A leucine near the end of the target's chain is the landmark of this site. It lies in a strand, offering its backbone to one antibody loop and its side chain to others. The target is a flagellar protein from Bacillaceae, and the binder is an antibody Fv.

Target sequence: MENGIEKLKHLPLSLYRPIQKKQNDTSFQTLFQEKLTISKHARARLDERNIVISDEKWNLMEDRLSEAKQKGIQDALFLSNEGAFIISVKNSTLITAMNRKEAASQIFTNINGTILLD

Starting Fv: VH: QVQLVQSGAEVKKPGSSVKVSCKASGGTFRNYAISWVRQAPGQGLEWMGGIIPFFGITNYAQKFQGRVTITADESTSTAYMELSSLRSEDTAVYYCARTRLPKGKIVSGFFHGLDIWGQGTTVTVSS VL: QSALTQPASVSASPGQSITISCTGTSSDVVNMNFVSWYQQHPGKAPKLLIFDVSKRPSGVSHRFSGSKSGNTASLTISGLQAEDEADYYCSSGTNSNIQVFGTGTKVTVL

Residues are numbered sequentially along each chain, not by an antibody scheme, which makes that leucine target L116. CDR-H3 runs beside it, forming backbone hydrogen bonds with target N112, T114 and L116. CDR-H2 covers a patch around target L79 and R100, while the light chain meets target K71, I73, F108 and I111.

Every structure and every verdict on binding here comes from a prediction, not a measurement. Each mutant is built on, and compared with, the best design so far, called the parent.

## Mutant 1: heavy-chain P102Y/G104L

Both mutations lie in CDR-H3. Heavy-chain P102 only grazes target L116, while heavy-chain G104 hydrogen-bonds through its backbone to target R64 and L116. Computationally, the binder carrying P102Y/G104L binds more favorably than the starting design, and it becomes the parent.

The leucine keeps those bonds and adds contact with target L60, R64 and L117, whereas the tyrosine still only grazes L116. It is tempting to credit the leucine, but a double mutant cannot separate the two contributions.

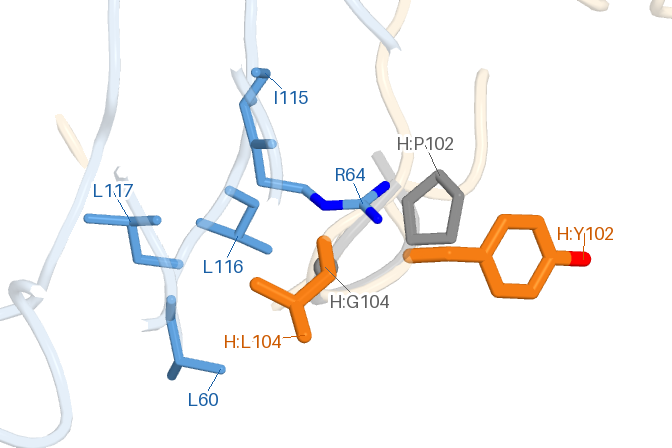
Heavy-chain P102Y/G104L with target L60, R64, I115, L116 and L117, showing old side chains in gray, new ones in orange and target residues in blue. Each close-up shows one of several predicted models, with close polar atoms joined by dashes; the text counts only contacts that most of the models share.

## Mutant 2: light-chain T94K

Light-chain T94, in CDR-L3, lightly brushes target I111 and N112. The T94K variant is predicted to lose a great deal of affinity and is dropped.

The lysine finds no stable partner on the target, and heavy-chain L104 loses contact with target L60. A long, charged side chain may disturb the loop arrangement that a compact threonine allows.

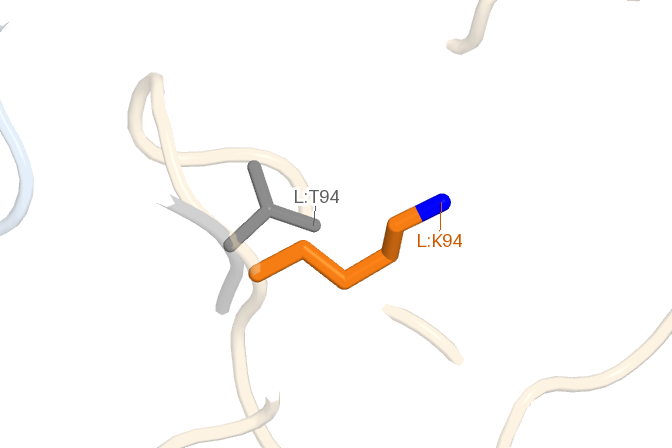
Light-chain T94K, with no target residue near enough to draw.

## Mutant 3: heavy-chain F55I/L104Y

Heavy-chain F55, in CDR-H2, rests against target L79, S80, R100 and L116. Heavy-chain L104 lies against target L60, R64 and L117. F55I/L104Y weakens predicted binding, so the parent stays.

The isoleucine reaches only target R100 and A103, and the tyrosine loses both the packing and the hydrogen bond with target R64. A branched side chain probably covers the L79 patch less well than a flat ring, but either mutation could be responsible.

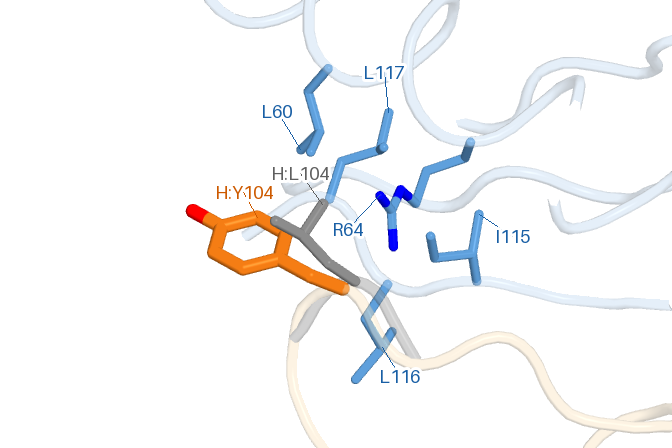
Heavy-chain L104Y with target L60, R64, I115, L116 and L117.

## Mutant 4: heavy-chain F55W/light-chain N31I

The ring over the target's L79 patch grows, and CDR-L1 gives up an asparagine that hydrogen-bonds to the backbone of target K71. Set against the parent, this variant is predicted to bind more weakly, and it is not kept.

The tryptophan gains target G83, A84 and A103 but leaves L116. The isoleucine touches target N112, and the bond to K71 is gone. Either the lost bond or the bulkier ring could explain the result.

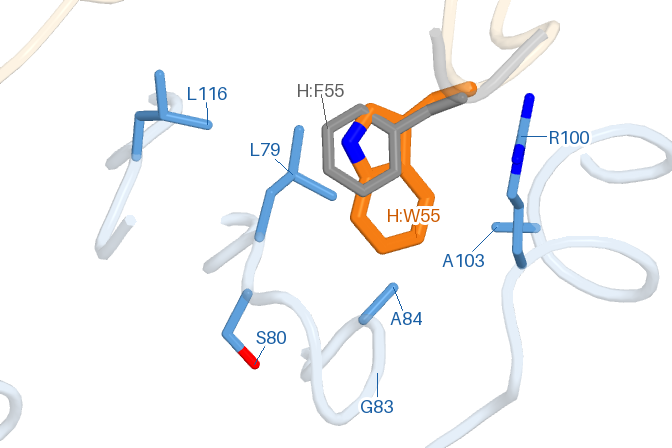
Heavy-chain F55W with target L79, S80, G83, A84, R100, A103 and L116.

## Mutant 5: heavy-chain Y102F

This mutation removes the hydroxyl from heavy-chain Y102, which makes only glancing contact with target L116. In the computation, the binder carrying Y102F binds comparably to the parent, and tyrosine is retained.

The phenylalanine makes the same glancing contact, suggesting that the hydroxyl contributes little.

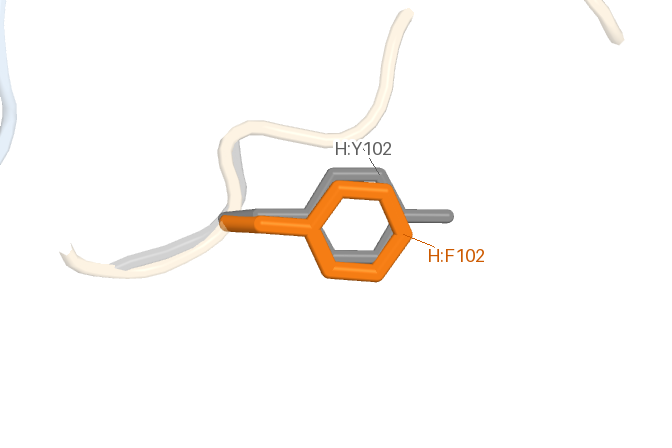
Heavy-chain Y102F, with no target residue within drawing distance.

## Mutant 6: heavy-chain K103M

Heavy-chain K103, in CDR-H3, lies against L117 and D118, the target's last residues. The K103M variant suffers a large loss of predicted affinity and is discarded.

The mutant cannot be placed reliably on the target, so its contacts are unknown. Methionine is about as long as lysine but neutral, so a plausible cause is lost attraction to the acidic end of the target.

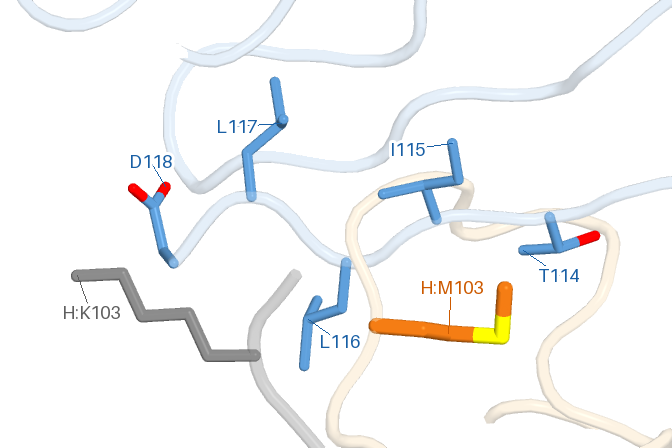
Heavy-chain K103M, overlaid on the parent's pose, with target T114 through D118.

## Mutant 7: heavy-chain K103L/V107F

The same lysine beside target D118 becomes leucine. Heavy-chain V107, which touches target T114 and pairs with its backbone, becomes phenylalanine. K103L/V107F sharply weakens modelled binding, and the parent stands.

Again there is no trustworthy structure to inspect. The missing charge may be enough, though a large ring could also crowd the paired backbones.

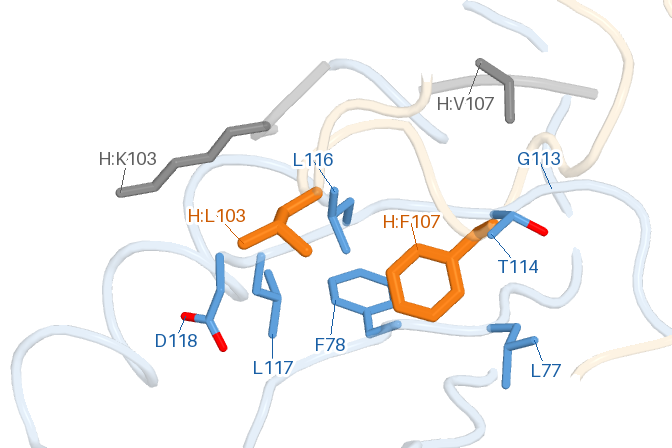
Heavy-chain K103L/V107F, overlaid on the parent's pose, with target residues including L77, T114, L117 and D118.

## Mutant 8: heavy-chain R30L/light-chain F34Y

Heavy-chain R30, in CDR-H1, hydrogen-bonds to target N81. Light-chain F34, in CDR-L1, sits against target K71 and I73. Relative to the parent, the variant is expected to bind far more weakly, so neither mutation is carried forward.

Its position on the target is uncertain. Leucine cannot make arginine's side-chain hydrogen bonds, and tyrosine may push a hydroxyl into a nonpolar contact, but both explanations are conjecture.

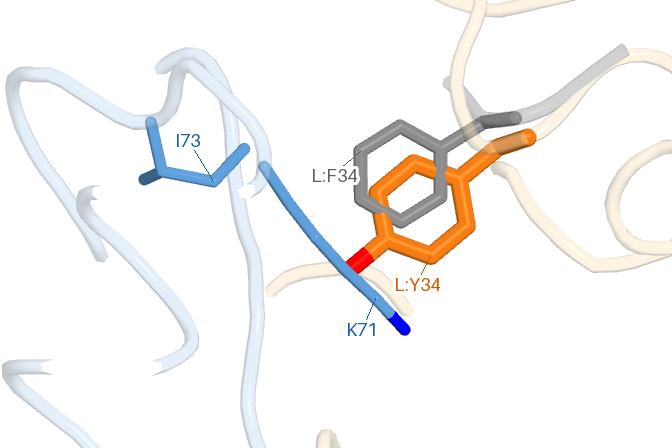
Light-chain F34Y, overlaid on the parent's pose, with target K71 and I73.

## Mutant 9: heavy-chain F55S/K103R

Serine replaces the ring on the target's L79 patch, and arginine replaces the lysine against target L117 and D118. Computationally, the binder carrying F55S/K103R compares very unfavorably with the parent and is set aside.

The serine scarcely reaches target L79, R100 and A104, while the arginine keeps target D118 but not L117. Since the charge is preserved, lost nonpolar contact is a likely cause, although arginine's shape may also cost something.

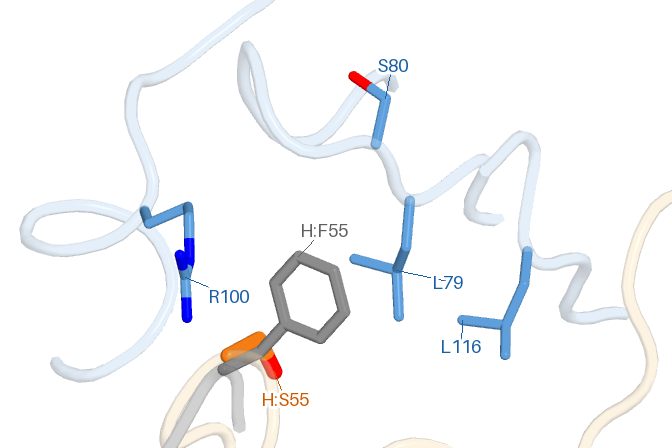
Heavy-chain F55S with target L79, S80, R100 and L116.

## Mutant 10: heavy-chain L104G

Restoring the original glycine removes a side chain that touches target L60, R64 and L117. The L104G variant gains predicted affinity and becomes the parent, still carrying heavy-chain Y102.

The backbone bonds to target R64 and L116 persist. Heavy-chain K105 now also pairs with the backbone of target L116, heavy-chain L101 leans on that leucine, and heavy-chain K103 reaches target L60, although some packing is lost elsewhere. Glycine probably lets the loop settle more closely along the target strand. In hindsight, the first mutant improves despite its leucine.

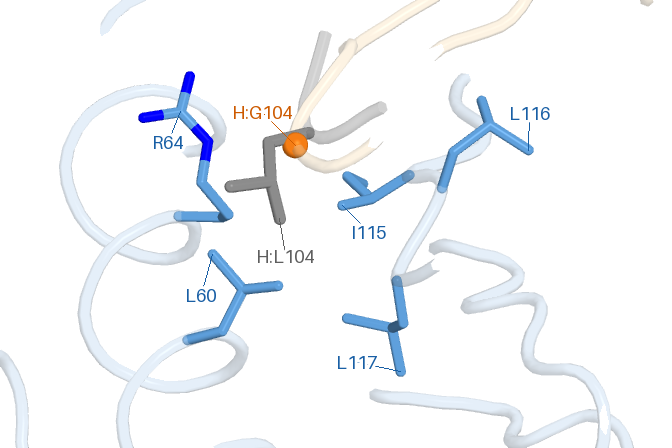
Heavy-chain L104G with target L60, R64, I115, L116 and L117.

## Mutant 11: heavy-chain G104A

Alanine adds a methyl group to the glycine whose backbone bonds to target R64 and L116. G104A greatly weakens predicted binding, and glycine stays.

The alanine keeps those bonds and touches target L60, but the bond from heavy-chain K105 to target L116 is absent, as it is with leucine. This suggests a backbone shape that suits glycine. The contacts do not explain why alanine costs more than the larger leucine.

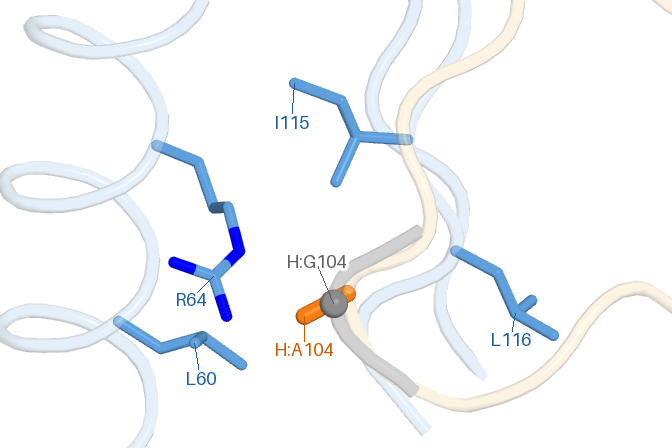
Heavy-chain G104A with target L60, R64, I115 and L116.

## Mutant 12: heavy-chain G104A/S108N

The same alanine now comes with a mutation at heavy-chain S108, a CDR-H3 residue that hydrogen-bonds to the backbone of target N112. Variant and parent are predicted to bind about equally, and the parent is kept.

The asparagine preserves serine's bond, and the heavy-chain K105 bond is again missing. Heavy-chain K103 and I106 regain target L117 and I73, respectively, and light-chain K55 no longer sits near the like charge of target K71. Compared with alanine alone, S108N appears to offset the penalty, perhaps through these small shifts. Neither the glycine nor the K105 bond seems indispensable.

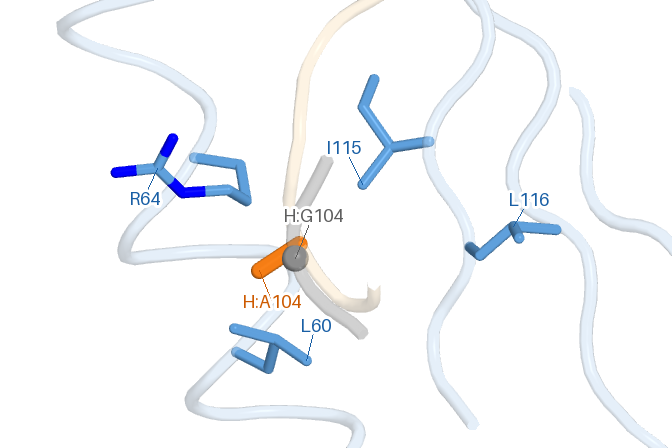
Heavy-chain G104A in the double mutant, with target L60, R64, I115 and L116.

## Mutant 13: heavy-chain S108R/light-chain N97S

Heavy-chain S108 bonds to the backbone of target N112. Light-chain N97, in CDR-L3, nestles against target F108 and I111 and hydrogen-bonds to their backbones. By computation, the binder carrying both mutations binds much less favorably than the parent and is rejected.

The arginine loses the N112 bond and merely skims the surface. The serine bonds to the backbone of target I111 but gives up target F108. Along CDR-H3, heavy-chain K105 and V107 also lose contacts. The loop may be displaced, though neither mutation can be blamed alone.

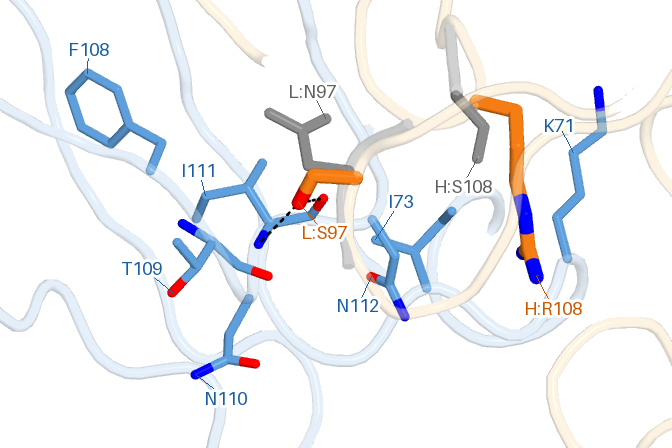
Heavy-chain S108R and light-chain N97S with target K71, I73 and F108 through N112.

## Mutant 14: heavy-chain T58Q

Heavy-chain T58, in CDR-H2, has no lasting contact with the target. The T58Q variant roughly keeps its predicted affinity and is not adopted.

The glutamine just reaches target Q106 and I107, probably too lightly to matter.

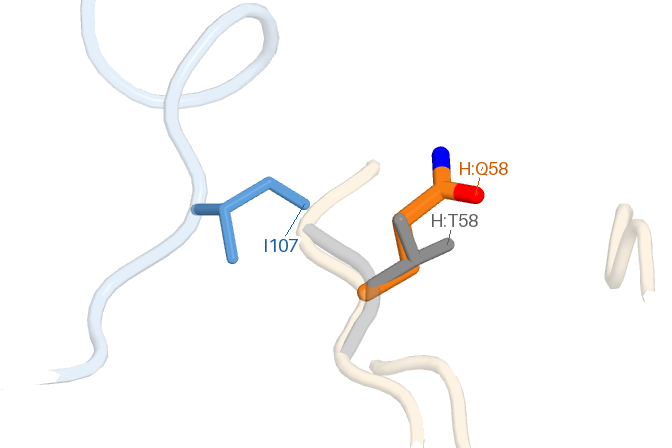
Heavy-chain T58Q with target I107.

## What the predictions favor

The best design overall is mutant 10: VH: QVQLVQSGAEVKKPGSSVKVSCKASGGTFRNYAISWVRQAPGQGLEWMGGIIPFFGITNYAQKFQGRVTITADESTSTAYMELSSLRSEDTAVYYCARTRLYKGKIVSGFFHGLDIWGQGTTVTVSS VL: QSALTQPASVSASPGQSITISCTGTSSDVVNMNFVSWYQQHPGKAPKLLIFDVSKRPSGVSHRFSGSKSGNTASLTISGLQAEDEADYYCSSGTNSNIQVFGTGTKVTVL

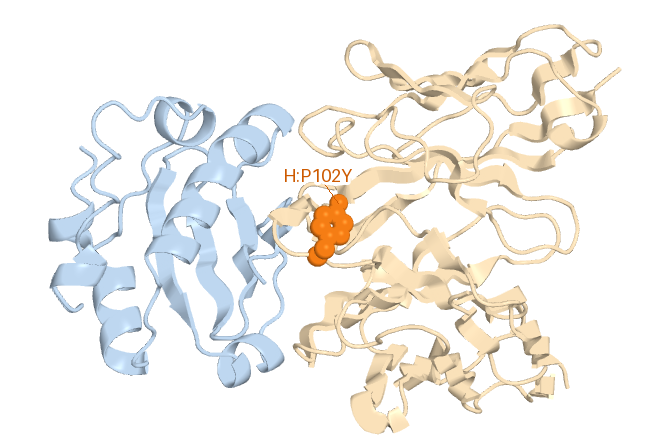
The whole final complex, with the target in pale blue, the binder in pale orange and the side chain of heavy-chain P102Y as orange spheres.

This design differs from the start only by heavy-chain P102Y, yet its predicted binding is far better. Direct contacts do not explain the gain. Replacing proline may free CDR-H3 to fit the target strand, and phenylalanine serves about as well as tyrosine.

The predictions favor a CDR-H3 whose backbone pairs with the target from N112 to D118. On the heavy chain, that means an aromatic residue rather than proline at 102, lysine at 103 beside the target's acidic end, and glycine at 104, with alanine matching it only alongside S108N. Heavy-chain I106 and V107 supply nonpolar contact, and a small hydrogen-bonding side chain suits position 108.

On either side, the predictions favor keeping heavy-chain F55 on the target's L79 patch, light-chain N31 and F34 at target K71, and light-chain N97 at target F108 and I111, although this evidence comes entirely from double mutants. The clearest changes to avoid are a neutral side chain at heavy-chain 103, lysine at light-chain 94, and added bulk at heavy-chain 104 on its own, even where it makes new contacts.